The target is a bacterial phosphatase, and the binder is a nanobody, numbered sequentially along its chain.

Target sequence: MTDATNKLSEIYNFEQMTDWLGTSGQPEREQFEAIADAGYQAVINLALPTSDNAIADEASIVTCLGMGYHHIPVKFEEPTVDDLRTFLGVMRALDGKKVWVHCVVNARVSAFVFQYLRYEKGVDDDSARSTLLTQWEPKMDDTWRNFLRIPKEAVQ

Starting nanobody: QVQLVESGGRLVQTGGSLRLSCAASGDTIFILTMGWFRQAPGKEREFVAAIRLISGTTYYADSVAGRFTISRDNAKNTVALQMNSLKPEDTAIYYCAAASKVDGSPPEIYWGQGTQVTVSS

Every structure here is computed, and every statement about binding is inferred from those models rather than measured.

## Design 1: D103->K

D103->K seems, in the predictions, to leave affinity intact. In CDR3, D103 forms a salt bridge with target R108, whereas lysine only grazes target L48 and E77. Since reversing the charge costs nothing evident, that bridge probably contributes little. The starting design remains the incumbent, the best so far.

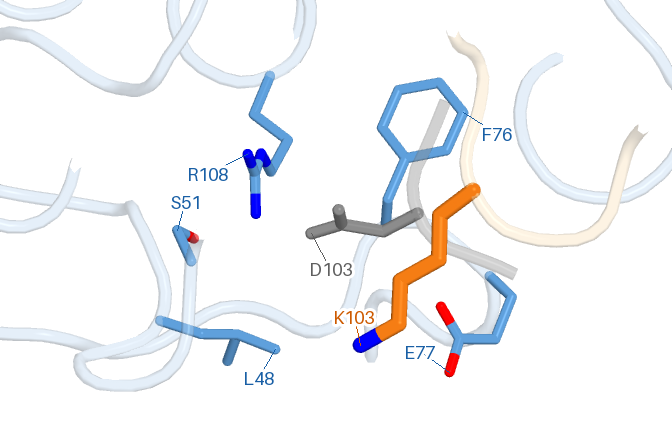
D103->K near target E77 and R108, with the old side chain in gray, the new one in orange and target residues in blue. In every panel, a dashed line is a polar contact in that particular model; the text goes by what most predictions agree on, which may be fewer bonds.

## Design 2: L32->W + I54->R

Consider L32->W + I54->R, which is predicted to worsen binding greatly. L32 in CDR1 and I54 in CDR2 both rest against target Y12, and I54 also reaches target Q26, N53 and V104. The variant cannot be placed reliably on the target. Added bulk or a partly buried charge could disrupt this patch, but the two mutations cannot be separated. Both are dropped.

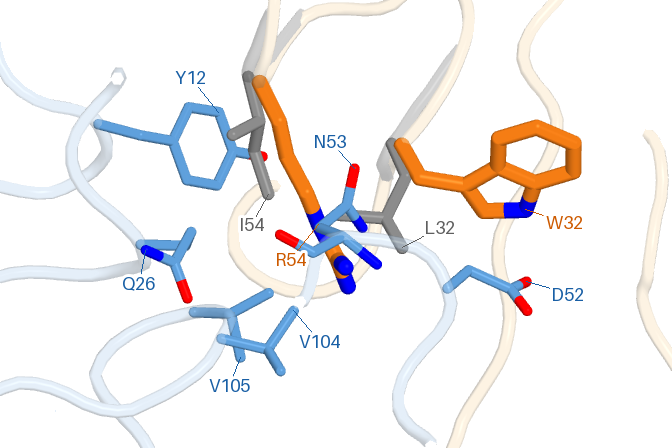
L32->W + I54->R, laid onto the incumbent's pose, near target Y12, Q26, N53 and V104.

## Design 3: S55->K

For binding to the target, S55->K is predicted to be beneficial. Serine at this CDR2 position only brushes target E28, while lysine hydrogen-bonds to the backbone of target D52. Its length and positive charge plausibly suit this acidic neighborhood. Binder I29 also gains contact with target Q135. This design becomes the incumbent.

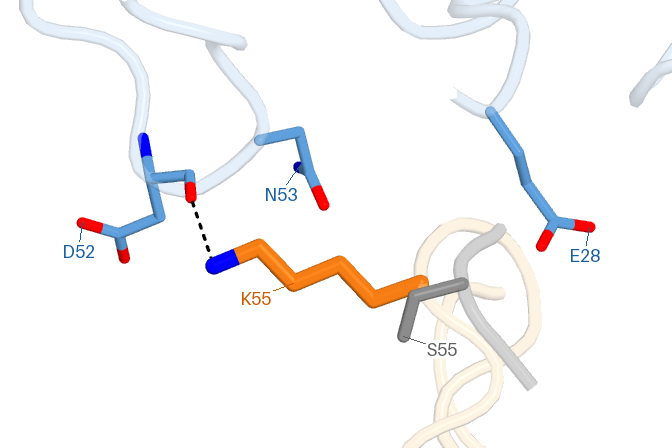
S55->K near target E28, D52 and N53.

## Design 4: R52->S

The R52->S variant performs worse than the incumbent in the predictions. Binder R52, in CDR2, lies at the fringe of target D52 and N53, and serine makes no consistent contact. So faint an interaction does not readily explain the loss. Arginine stays.

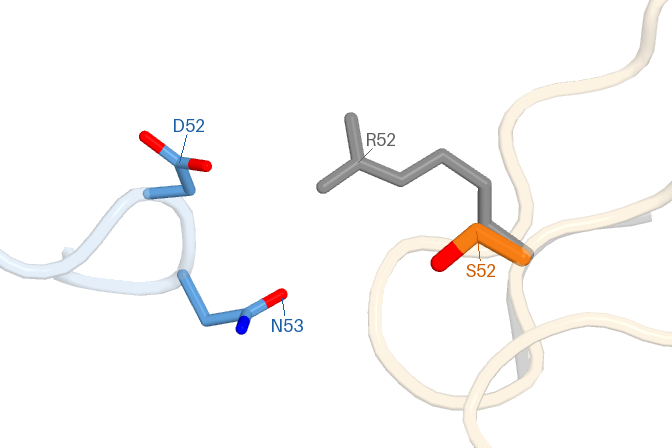
R52->S near target D52 and N53.

## Design 5: F30->Y

After F30->Y, predicted affinity is sharply reduced. F30 in CDR1 sits among target F76, V105, A107 and W136, and with tyrosine the model finds no dependable binding arrangement. The only addition is a hydroxyl, which may lack room or a hydrogen-bond partner in these hydrophobic surroundings. Phenylalanine is kept.

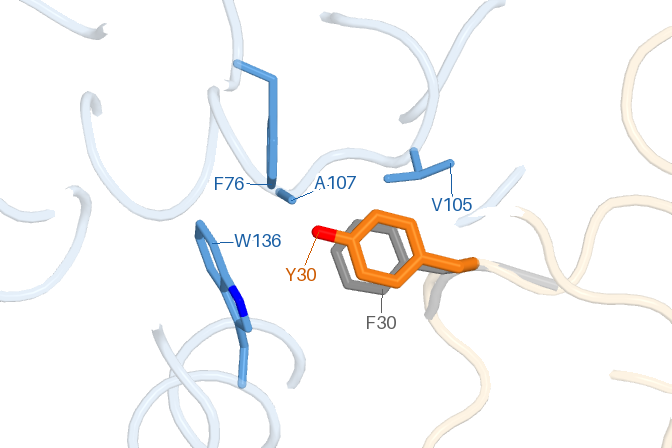
F30->Y near target F76, V105, A107 and W136.

## Design 6: R52->N + D103->F

R52->N + D103->F renders the binder more potent in the model. In the incumbent, D103 lies close to the like-charged target E77. Phenylalanine removes that charge and settles against target F76 and E77, while binder N52 has no lasting contact. Binder I29 gains a backbone hydrogen bond to target Y12 and contact with A107 but leaves Q135 and W136, and binder I54 leaves target V104.

The aromatic packing is an appealing explanation, though neither mutation is tested alone. Both enter the new incumbent.

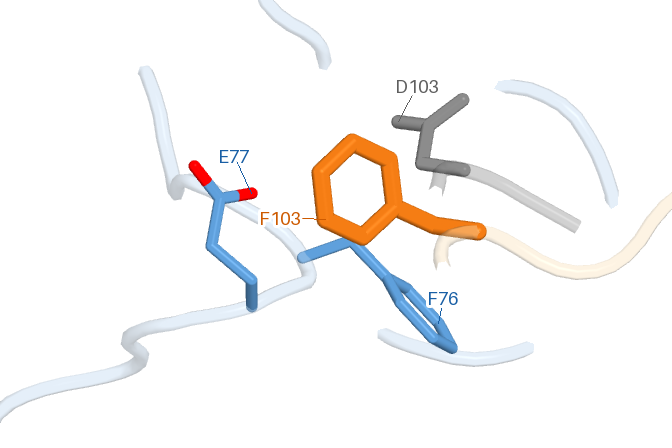
D103->F beside target F76 and E77.

## Design 7: I29->G

I29->G seems to enhance predicted affinity. In CDR1, I29 touches target A107 and L132 and makes backbone hydrogen bonds to target Y12 and N13. Glycine gives up the side-chain packing, keeps those bonds and adds one to target Q135. Nearby, binder D27 gains contact with target Q135, and F30 shifts from target F76 and V105 toward L132. Binder N74 loses contact with target Y12.

Glycine's small size and flexibility may let the loop seat more closely, so removing a side chain can help when the backbone does the binding. This is the new incumbent.

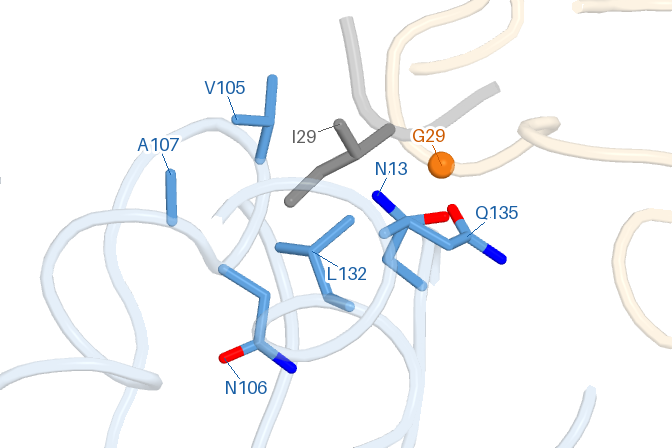
I29->G near target N13, A107, L132 and Q135.

## Design 8: D27->R + G29->S

Consider D27->R + G29->S, which is expected to weaken binding greatly. D27 in CDR1 forms a salt bridge with target K139, whereas arginine only skims target Q135 and P138. S29 hydrogen-bonds to target N13 and Q135 and touches L132, but loses the backbone bond to Y12. Binder K55 also loses its bond to target D52. Charge reversal near K139 is a likely culprit, although serine may contribute. Neither mutation is kept.

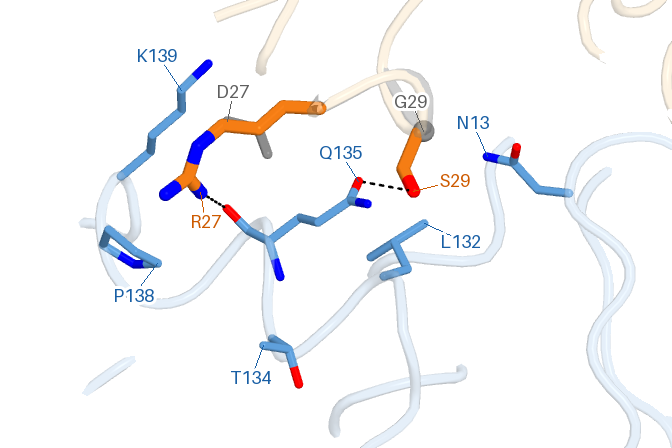
D27->R + G29->S near target N13, Q135, P138 and K139.

## Design 9: D27->K + K55->L

For predicted binding, D27->K + K55->L is strongly detrimental. Lysine at 27 cannot replace the salt bridge to target K139. Leucine at 55 cannot donate the side-chain hydrogen bond to target D52 made by K55, which also leans on target N53. No reliable complex emerges, and either change could be responsible. The incumbent stands.

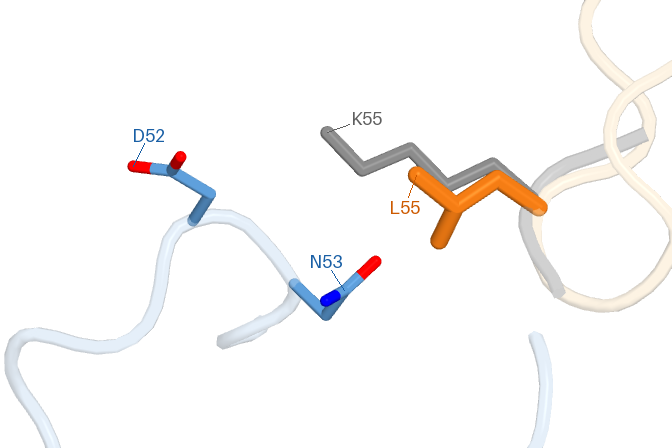
K55->L, laid onto the incumbent's pose, near target D52 and N53.

## Design 10: L53->A

The L53->A variant performs far worse than the incumbent in the model. Binder L53, in CDR2, lies against target Y12, and alanine still touches that residue. The contacts alone therefore do not explain the drop, though a methyl group presumably covers much less of the ring. Leucine stays.

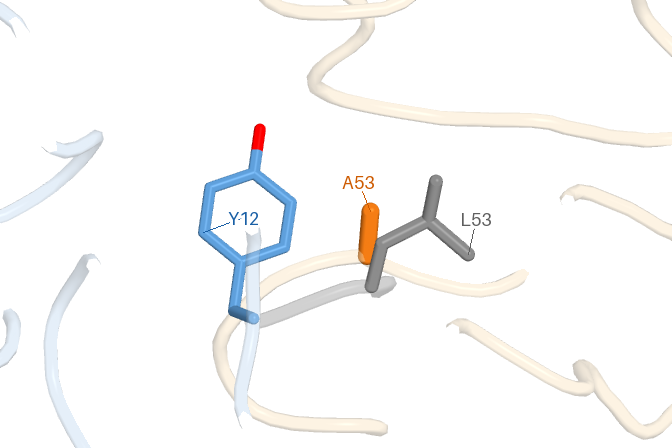
L53->A beside target Y12.

## Design 11: L53->V

After L53->V, computed affinity is again sharply reduced. Valine also keeps contact with target Y12, but the neighboring binder I54 loses its hold on target N53. Together with alanine, this suggests that hydrophobicity is not enough and that leucine's reach and shape matter. The mutation is discarded.

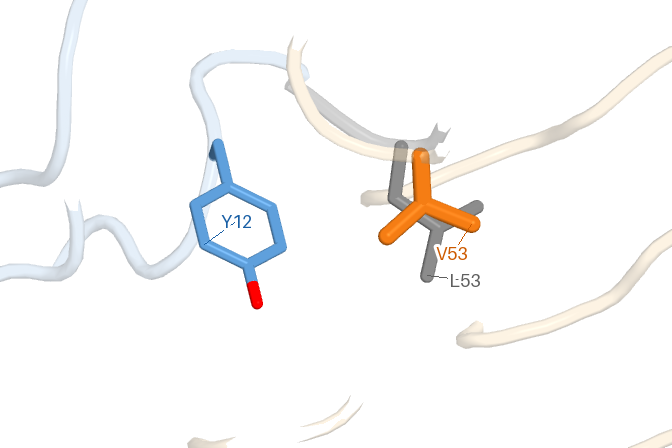
L53->V beside target Y12.

## Design 12: D27->H

D27->H renders the binder much less potent in the predictions. Aspartate touches target Q135 and pairs with K139, while the histidine variant has no trustworthy placement. This mutation isolates position 27, and it shows that a replacement need not be strongly positive to be costly. Loss of the negative charge would fit histidine, lysine and arginine alike. D27 is retained.

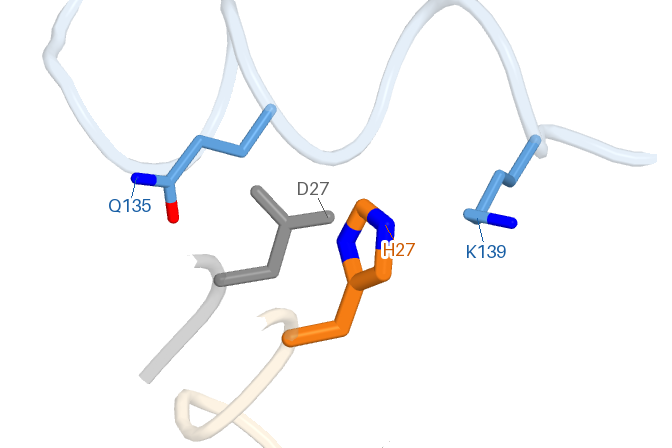
D27->H near target Q135 and K139.

## Design 13: G29->I + F103->D

G29->I + F103->D seems to diminish predicted affinity greatly. Both mutations restore starting residues. I29 contacts target L132 and keeps the backbone bond to N13, but loses those to Y12 and Q135. D103 only grazes target F76, giving up phenylalanine's packing there and on E77. Binder F30 moves from target L132 back to F76 and V105, and D27 leaves target Q135.

The loss agrees with design 7, but it does not isolate the contribution of F103. The incumbent is unchanged.

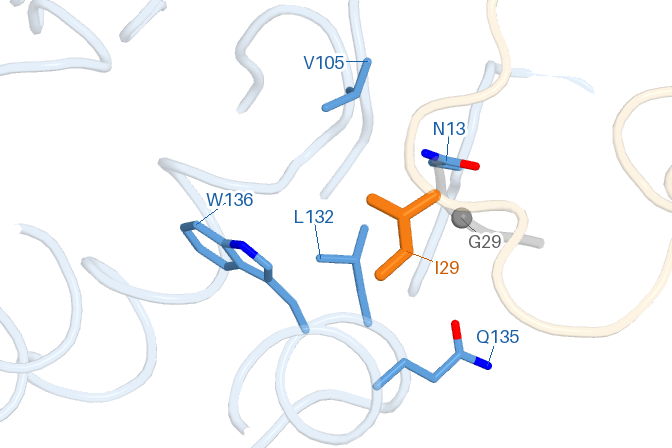
G29->I near target N13, L132, Q135 and W136.

## Design 14: T28->Y

Consider T28->Y, which tends to worsen modelled binding. Either residue at this CDR1 position only brushes target Q135, so the larger ring adds little. Binder G26 gains a backbone hydrogen bond to target Q135 as G29 loses its own, and framework N74 gains contact with target E10. The loop may be shifting into a less favorable fit. Threonine stays.

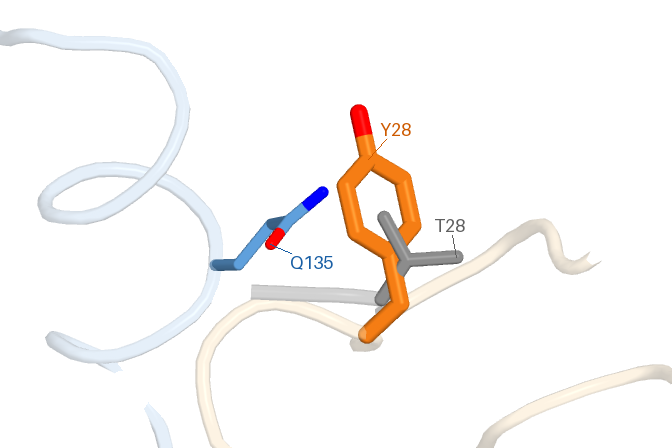
T28->Y beside target Q135.

## Design 15: F30->I

For binding to the target, F30->I is predicted to be highly detrimental. F30 now rests against target L132 and W136, and the isoleucine variant yields no convincing complex. Isoleucine is hydrophobic, but branched rather than flat. Together with the tyrosine result, this suggests a site that needs an aromatic ring without a polar tip. F30 remains.

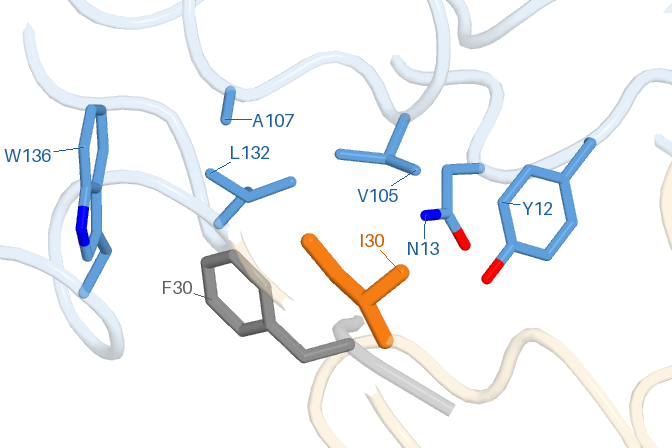
F30->I near target V105, A107, L132 and W136.

## Design 16: G29->I + K55->S

The G29->I + K55->S variant is computed to perform worse than the incumbent. I29 keeps backbone bonds to target Y12 and N13 and touches L132 and Q135, but loses the hydrogen bond to Q135. S55 gives up the bond to target D52 and only skims E28 and N53. Binder D27 and F30 lose contact with target Q135 and L132, respectively. Both reversions undo changes that helped individually, so both probably contribute, and neither is kept.

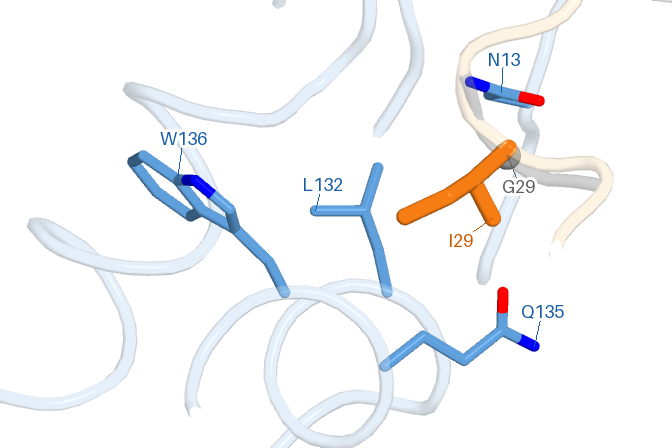
G29->I near target N13, L132, Q135 and W136.

## The resulting nanobody

The best overall is design 7, carrying I29->G + R52->N + S55->K + D103->F. It is predicted to bind far better than the starting nanobody, and its interface is modelled with confidence.

Final sequence: QVQLVESGGRLVQTGGSLRLSCAASGDTGFILTMGWFRQAPGKEREFVAAINLIKGTTYYADSVAGRFTISRDNAKNTVALQMNSLKPEDTAIYYCAAASKVFGSPPEIYWGQGTQVTVSS

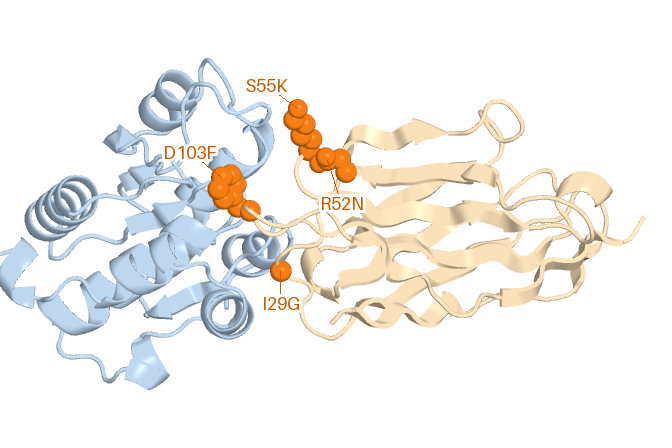
The whole final complex, with the target in pale blue, the binder in pale orange and side chains that differ from the start as orange spheres.

## What the predictions favor

In CDR1, the predictions favor aspartate at 27 to pair with target K139, and phenylalanine at 30 against target L132 and W136. Glycine at 29 is preferred to isoleucine, apparently because it lets the backbone bond to target Y12, N13 and Q135 together. The backbone of binder I31 also bonds to Y12.

In CDR2, they favor leucine at 53 against target Y12 and lysine at 55, which reaches the backbone of target D52. Between them, I54 covers target Y12, Q26 and N53. In CDR3, phenylalanine at 103 fits against target F76 and E77, though its benefit is seen only alongside other changes. The framework adds contacts that go untested: R72 with target E28, N74 with the backbone of target E10, and A75 with target S9.

The predictions argue against losing the acid at 27, placing tyrosine at 28, using tyrosine or isoleucine at 30, shortening leucine at 53, putting serine at 52, and combining tryptophan at 32 with arginine at 54. Around the binder's F30 and L53, even conservative substitutions are predicted to be costly, so shape appears to matter as much as hydrophobicity.